The target was the Activator of Hsp90 ATPase homologue 1/2-like C-terminal domain-containing protein from Phytoactinopolyspora.

Target sequence: MQDSIEREVVVRAPIERVWAVLTEPTYVGRWFGQHAEFDLREGAPARFGWDEHGWFSARIEKVERPHLFSFRWAEDPDVALEDSPSTLVEFTLTDAGEGTRVHVTESGFASFPQARHRVALDDHIEGWRIELGDLVALLDELDGVVAP

Starting minibinder sequence: MLVSKEYLESFGLTKEEKEINKKELKEYRKKGKIFYLDFESGKEVIMLLTEEEEDILEKYLSQ

In silico complex, binder last:
Amino acid sequence: MQDSIEREVVVRAPIERVWAVLTEPTYVGRWFGQHAEFDLREGAPARFGWDEHGWFSARIEKVERPHLFSFRWAEDPDVALEDSPSTLVEFTLTDAGEGTRVHVTESGFASFPQARHRVALDDHIEGWRIELGDLVALLDELDGVVAP
Amino acid sequence: MLVSKEYLESFGLTKEEKEINKKELKEYRKKGKIFYLDFESGKEVIMLLTEEEEDILEKYLSQ
Repeated sequence: MQDSIEREVVVRAPIERVWAVLTEPTYVGRWFGQHAEFDLREGAPARFGWDEHGWFSARIEKVERPHLFSFRWAEDPDVALEDSPSTLVEFTLTDAGEGTRVHVTESGFASFPQARHRVALDDHIEGWRIELGDLVALLDELDGVVAP
Repeated sequence: MLVSKEYLESFGLTKEEKEINKKELKEYRKKGKIFYLDFESGKEVIMLLTEEEEDILEKYLSQ
């Protein structure tokens, strides 16, 4: 059974801007669902909200600015993280000349109940296409604004 | 290709002197300016390309 999804995003934004968009809840809620709540601290609880599905519990795992950000999050909405199948999402950022390369993996699908595995994997594959497209669009929008 | 070698190498797509983007880039899809590049390895890379860069990719894939 496939355990992971791997994607790469390449943008012409500087790494510190990409870091902010991935790690500040106000930005996260503009590309990863609609809402995000967390303190950027290893071990901290987090919640990610989709208007149509509910809130997904999570835990911040690694924070190594500006290169590594990861969290584990629940498959099922509106329950404790420990009461749901969960996956680990890891973002790795590297300089790519005139921009930034974002490598993302989501792993842990092999531990899902077999009856749920294919549906969950297919849903998350499509989800990443949508969400990473929105991430790229957001970074492009911000690139046209005077930098802070 | 008119897409610069440096640009392609920054994405791991190709090196002209080596085993390279002809072996790895399979196809692409787009939504507006956003491109989803699918590689023979199963890797997918998402990026913004200009219209000129799209034309280069089309010529590459059409041979």

All structures and outcomes were computed rather than measured, so every verdict on binding is a prediction drawn from the score of a modelled interface.

## Step 1: F11L

The F11L mutation, in the binder's first helix, was inferior to the starting design by the score. F11 had only grazed target E8 and R101, yet with leucine in its place the binder could not be positioned reliably on the target. The aromatic ring may have supported the binder's own packing, since so marginal a contact hardly accounted for the result. The starting design remained the baseline.

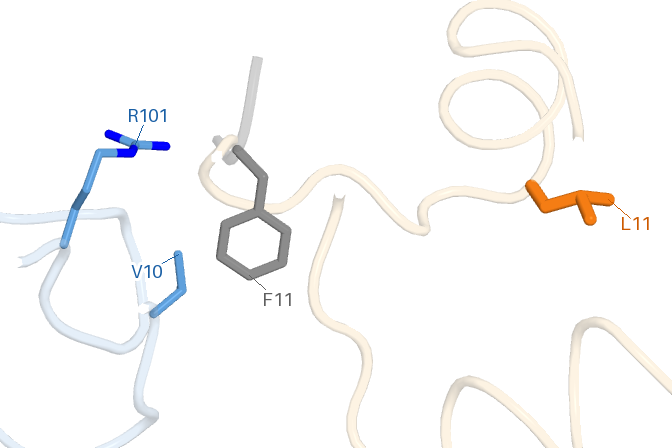
F11L near target V10 and R101, with the variant overlaid on the earlier pose, the old side chain in gray, the new one in orange and target residues in blue. Throughout, dashed lines are the polar contacts of just the one model drawn; some don't hold up in repeat predictions, and the text doesn't count them.

## Step 2: I20K

In the second helix, I20K also proved inferior by the score and was not kept. I20 had made no consistent contact with the target, and the lysine variant yielded no dependable model of the complex. The contacts offered no explanation.

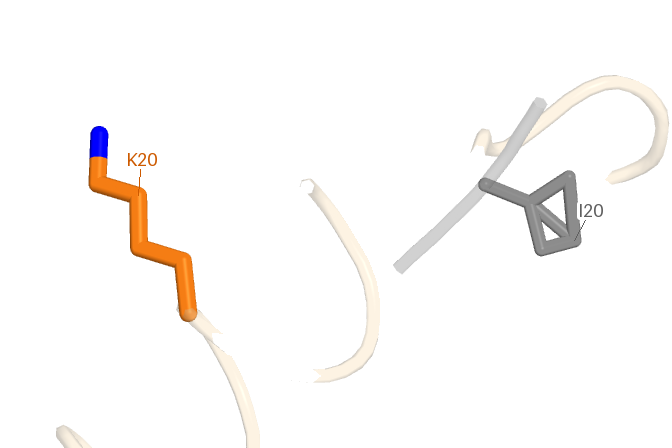
I20K overlaid on the earlier pose, with no target residue near enough to be drawn.

## Step 3: I20K and L48K

Combining I20K with L48K, in the loop after the binder's second strand, gave a design far superior by the score. K20, like the isoleucine before it, had no stable contact with the target. L48 had rested against target V136 and D140, whereas K48 lay against D140, formed a salt bridge with it and made a backbone hydrogen bond to target R12. Elsewhere, binder L2 gained contact with target G99, and binder Y7 gained a hydrogen bond to target E8 and contact with V10. Binder R29 no longer sat close to the like charge of target R129.

Because I20K alone had been unfavorable, the comparison pointed to L48K as the source of the gain, although it was never tested without K20. Lysine plausibly suited the site because its methylene chain could still pack while its amino group paired with the aspartate. Both mutations entered the new baseline.

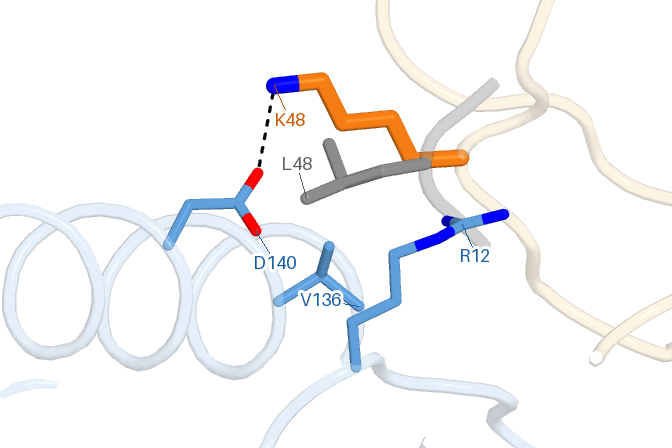
L48K with target R12, V136 and D140.

## Step 4: Y36R

By the score, Y36R in the first strand was superior to the baseline. Y36 had lain against target R129 and hydrogen-bonded to its backbone, while R36 merely placed a second positive charge near that arginine. Binder L2 also lost contact with target V11, binder I34 lost contact with target G133, and the salt bridge between binder E44 and target R129 disappeared.

These changes would ordinarily count against a design, and they did not explain the improvement. Y36R was carried forward, so the baseline now contained I20K, Y36R and L48K.

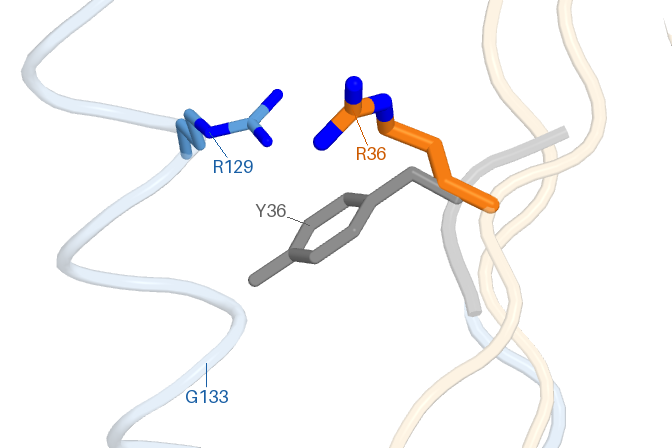
Y36R with target R129 and G133.

## Step 5: L2F

Enlarging a residue in the binder's N-terminal loop with L2F produced a variant inferior by the score. L2 had nestled against target V10, R12, E98 and G99. Phenylalanine retained those partners and also reached V11, A96 and T100. A broader footprint therefore did not mean stronger predicted binding, perhaps because the rigid ring fitted this loop-lined surface less comfortably than leucine did. L2 was retained.

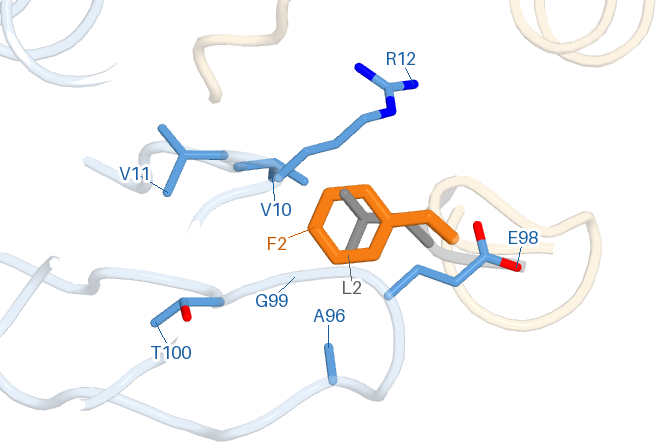
L2F among target V10, V11, R12, A96, E98, G99 and T100.

## Step 6: K43E and E44N

The neighboring second-strand mutations K43E and E44N were together far inferior by the score. In the baseline, binder K43 formed a salt bridge with target E6, while binder E44 formed one with target R7 and made backbone-to-backbone hydrogen bonds with E6 and E8. No trustworthy placement emerged for the double mutant.

In the baseline geometry, the pair would have set an acid beside E6 and removed the charge facing R7. Lost charge complementarity was thus a reasonable interpretation, but the share of each mutation could not be separated. Neither was kept.

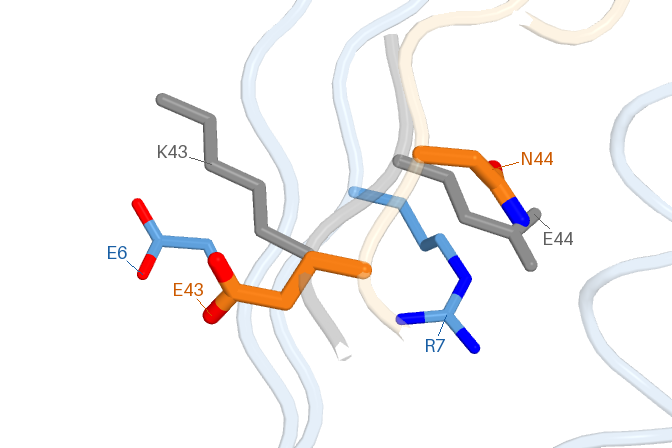
K43E and E44N with target E6 and R7.

## Step 7: G42E

G42E, also in the second strand, was inferior by the score and was discarded. Both glycine and glutamate made a backbone hydrogen bond to target R7, and the added carboxylate gained no salt bridge. The unchanged contact left the decline unexplained, although glycine can adopt backbone conformations that are costly for other residues.

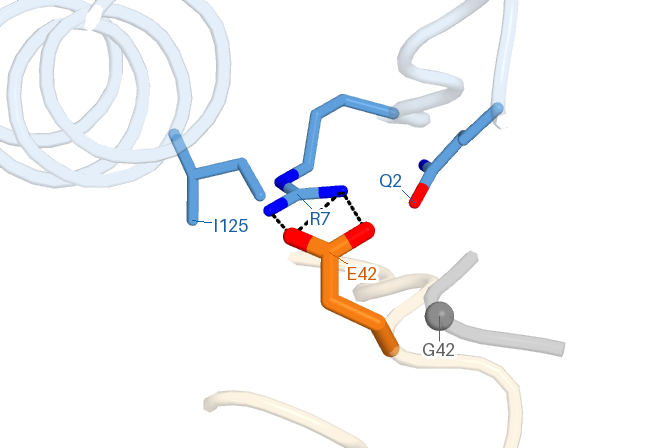
G42E with target Q2, R7 and I125.

## Step 8: K43Y

The score placed K43Y roughly level with the baseline. The lysine's salt bridge to target E6 gave way to tyrosine packing against E6, R7 and H103. Binder I34 and R36 gained packing with target G133 and R129, respectively, while binder L2 lost contact with target E98 and binder E44 lost its backbone hydrogen bond with target E6.

The gains and losses may have offset each other, and a positive charge at binder position 43 appeared dispensable when an aromatic ring took its place. With no clear advantage for tyrosine, the baseline kept K43.

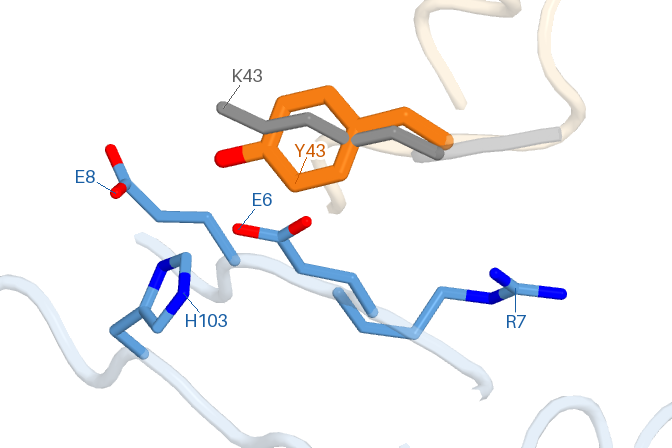
K43Y with target E6, R7, E8 and H103.

## Step 9: V3E

Introducing V3E into the N-terminal loop left the design far inferior by the score. V3 had only brushed target V10, and E3 found no lasting partner. The neighboring binder residue L2 lost its packing against target E98 and G99, although binder R36 gained packing against target R129.

The valine may have helped to position the N-terminus, and an acid could also have been disfavored in a segment that approached target E98. On either reading, a residue with little direct contact mattered through its neighbor. The mutation was dropped.

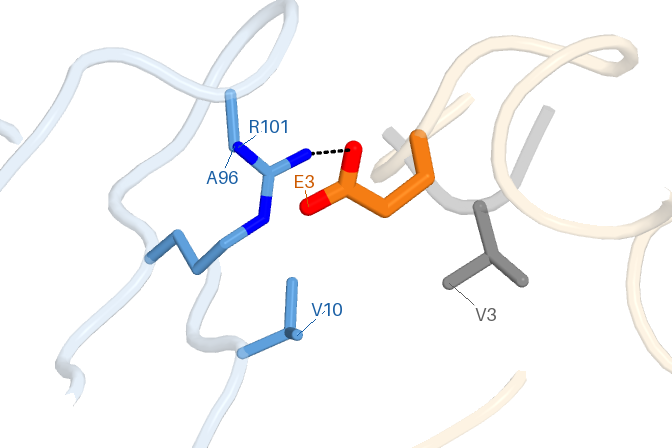
V3E with target V10, A96 and R101.

## Step 10: E44W and I46R

A variant carrying both E44W and I46R in the second strand was far inferior to the baseline by the score. Binder I46 had packed against target R7, V9 and L132, and its backbone had paired with E8 and V10, continuing the hydrogen bonding of binder E44 along the target strand. The double mutant could not be placed with confidence.

Tryptophan could not reproduce the salt bridge from E44 to target R7, and arginine would have brought a positive charge into a partly hydrophobic site beside that same residue. Either change, or both, might have disrupted the strand pairing, and neither was adopted.

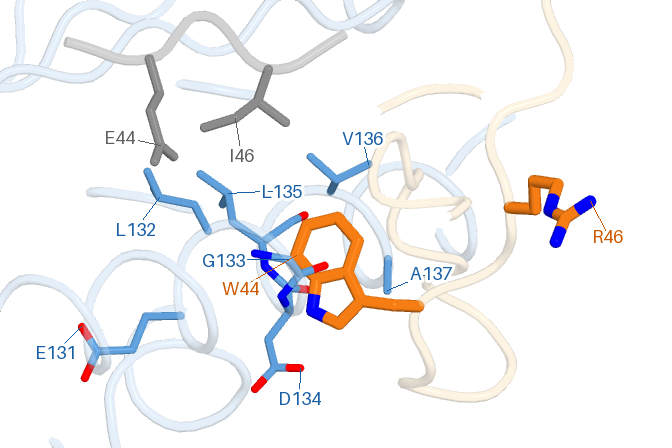
E44W and I46R overlaid on the earlier pose, with target residues E131 through A137.

## Step 11: V45Y and K48R

Pairing V45Y in the second strand with K48R in the following loop also gave a far inferior design by the score. Y45 lay against target E8 as valine had. R48 preserved the lysine's backbone hydrogen bond to target R12, along with its packing and salt bridge with D140. The only interaction lost was the salt bridge from binder K43 to target E6.

K43Y had given up that bridge without an evident penalty, so the contacts explained little here. The larger side chains may have fitted poorly, but neither could be singled out. V45 and K48 stayed in the baseline.

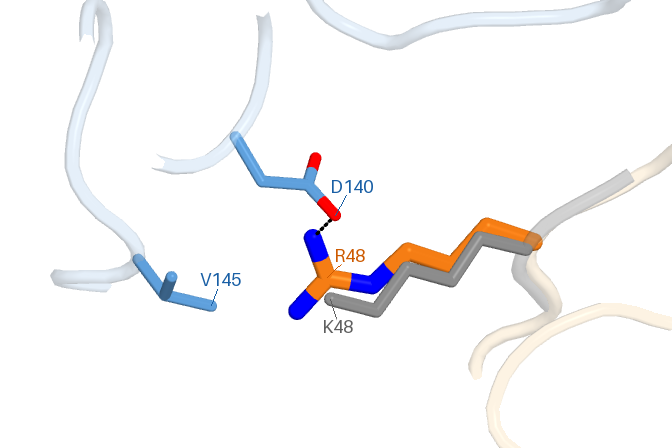
K48R with target D140 and V145.

## Step 12: E53K

The charge reversal E53K, in the third helix, was far inferior by the score. E53 had formed a salt bridge with target R12, whereas K53 confronted that arginine with a like charge. Binder K48 also lost its backbone hydrogen bond to R12 and its packing against target D140. Replacing attraction with repulsion probably unsettled this end of the interface, and the mutation was rejected.

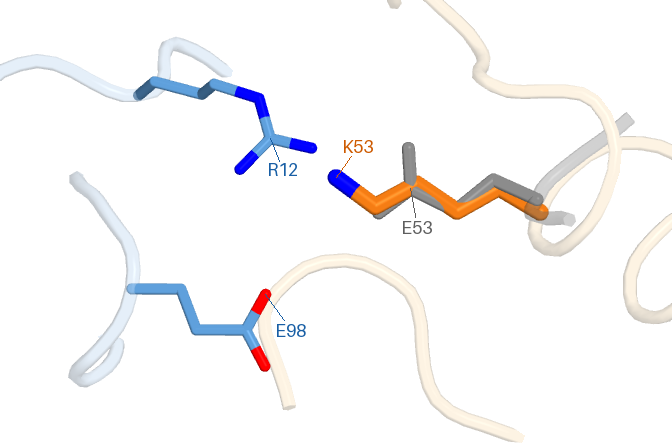
E53K with target R12 and E98.

## Step 13: E44D

Shortening a second-strand side chain by one methylene group, through E44D, made the design far inferior by the score. Aspartate kept the backbone hydrogen bonds with target E6 and E8, as well as the packing and salt bridge with R7, so no lost contact accounted for the large decline. Glutamate's longer reach may have allowed better salt-bridge geometry, and aspartate is generally less favorable in β-strands. E44 was retained.

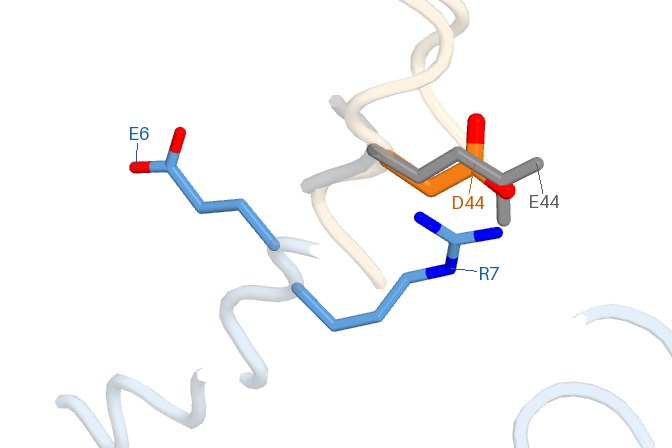
E44D with target E6 and R7.

## Step 14: E53Y

With E53Y in the third helix, the variant was inferior by the score. Tyrosine exchanged the salt bridge to target R12 for a hydrogen bond to target E98. Binder L2 gained a backbone hydrogen bond to target R101, but binder K48 again lost its own to R12.

The penalty was milder than that of E53K, consistent with R12 favoring an acidic partner over a neutral one, and a neutral one over a basic one. The baseline was unchanged.

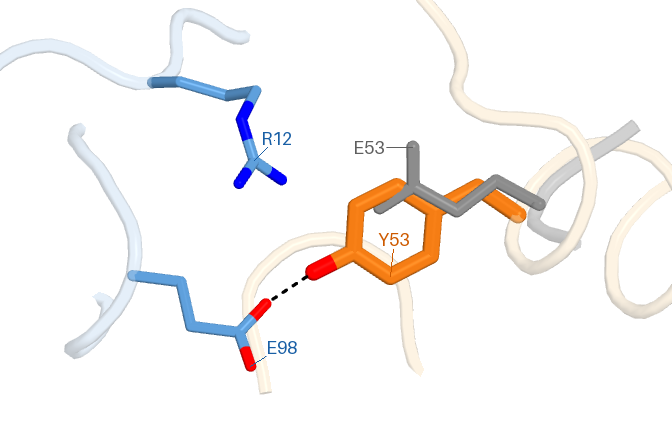
E53Y with target R12 and E98.

## Step 15: E44H

Judged by the score, E44H was inferior to the baseline and was not kept. Histidine preserved the backbone pairing with target E6 and E8 and still lay against R7, but a hydrogen bond replaced the salt bridge to that arginine.

Losing the negative charge may have contributed, yet aspartate had kept the charge and fared worse. Side-chain reach or compatibility with the strand therefore seemed to matter at binder position 44 as well.

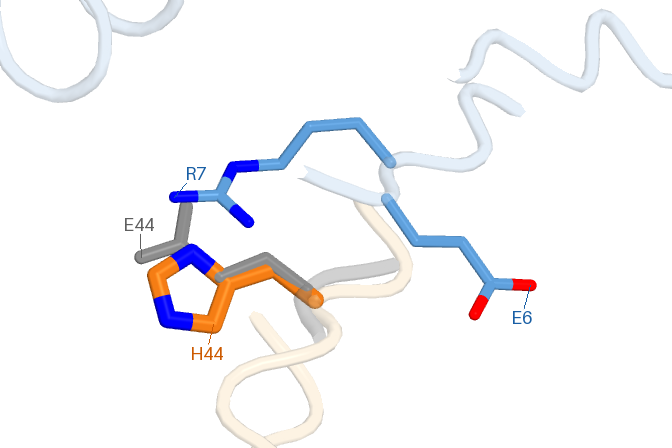
E44H with target E6 and R7.

## Step 16: Y7F

Removing a hydroxyl group from the first helix with Y7F gave a design far inferior by the score. Phenylalanine still packed against target V10 and R101 but could not make the tyrosine's hydrogen bond to E8. As no other contact changed, that bond was the likeliest reason for the large difference. Y7 was retained.

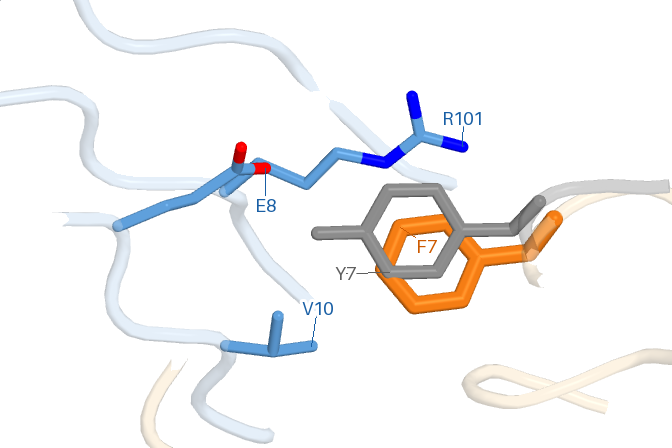
Y7F with target E8, V10 and R101.

## The resulting design and the target's preferences

The best design overall was the baseline established in step 4, carrying I20K, Y36R and L48K. It was far superior to the starting design by the score, and its interface was predicted with confidence.

Final minibinder sequence: MLVSKEYLESFGLTKEEKEKNKKELKEYRKKGKIFRLDFESGKEVIMKLTEEEEDILEKYLSQ

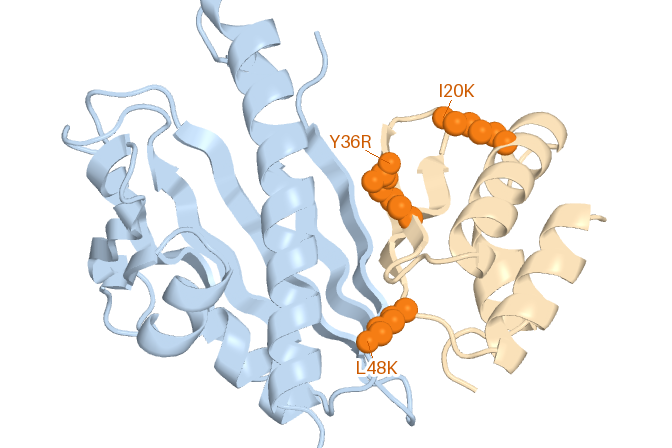
The whole final complex, with the target in pale blue, the binder in pale orange and the side chains changed by I20K, Y36R and L48K as orange spheres.

The predictions favored a binder whose second strand paired with the target backbone at E6, E8 and V10. Along that strand, they preferred glycine at position 42 and glutamate at 44, opposite target R7, while position 43 accepted either lysine or tyrosine. The best design also kept the β-branched V45 and I46, the latter against target V9 and L132, although neither position was varied alone.

Beyond the strand, the predictions favored complementary charges, with binder K48 facing target D140 and binder E53 facing target R12. Near the binder's N-terminus, they favored leucine at position 2, valine at 3 and a tyrosine at 7 whose hydroxyl could reach target E8. Arginine was preferred to tyrosine at binder position 36 for reasons the contacts did not reveal, and K20 was carried along without evidence of a benefit of its own.

By the same predictions, the binder changes to avoid were acids at positions 3 and 42, loss of the acid at 53, removal of the Y7 hydroxyl and replacement of E44, even by aspartate. Added bulk was also disfavored, both at position 2 and at positions 45 and 48 together, even where those residues kept or widened their contacts.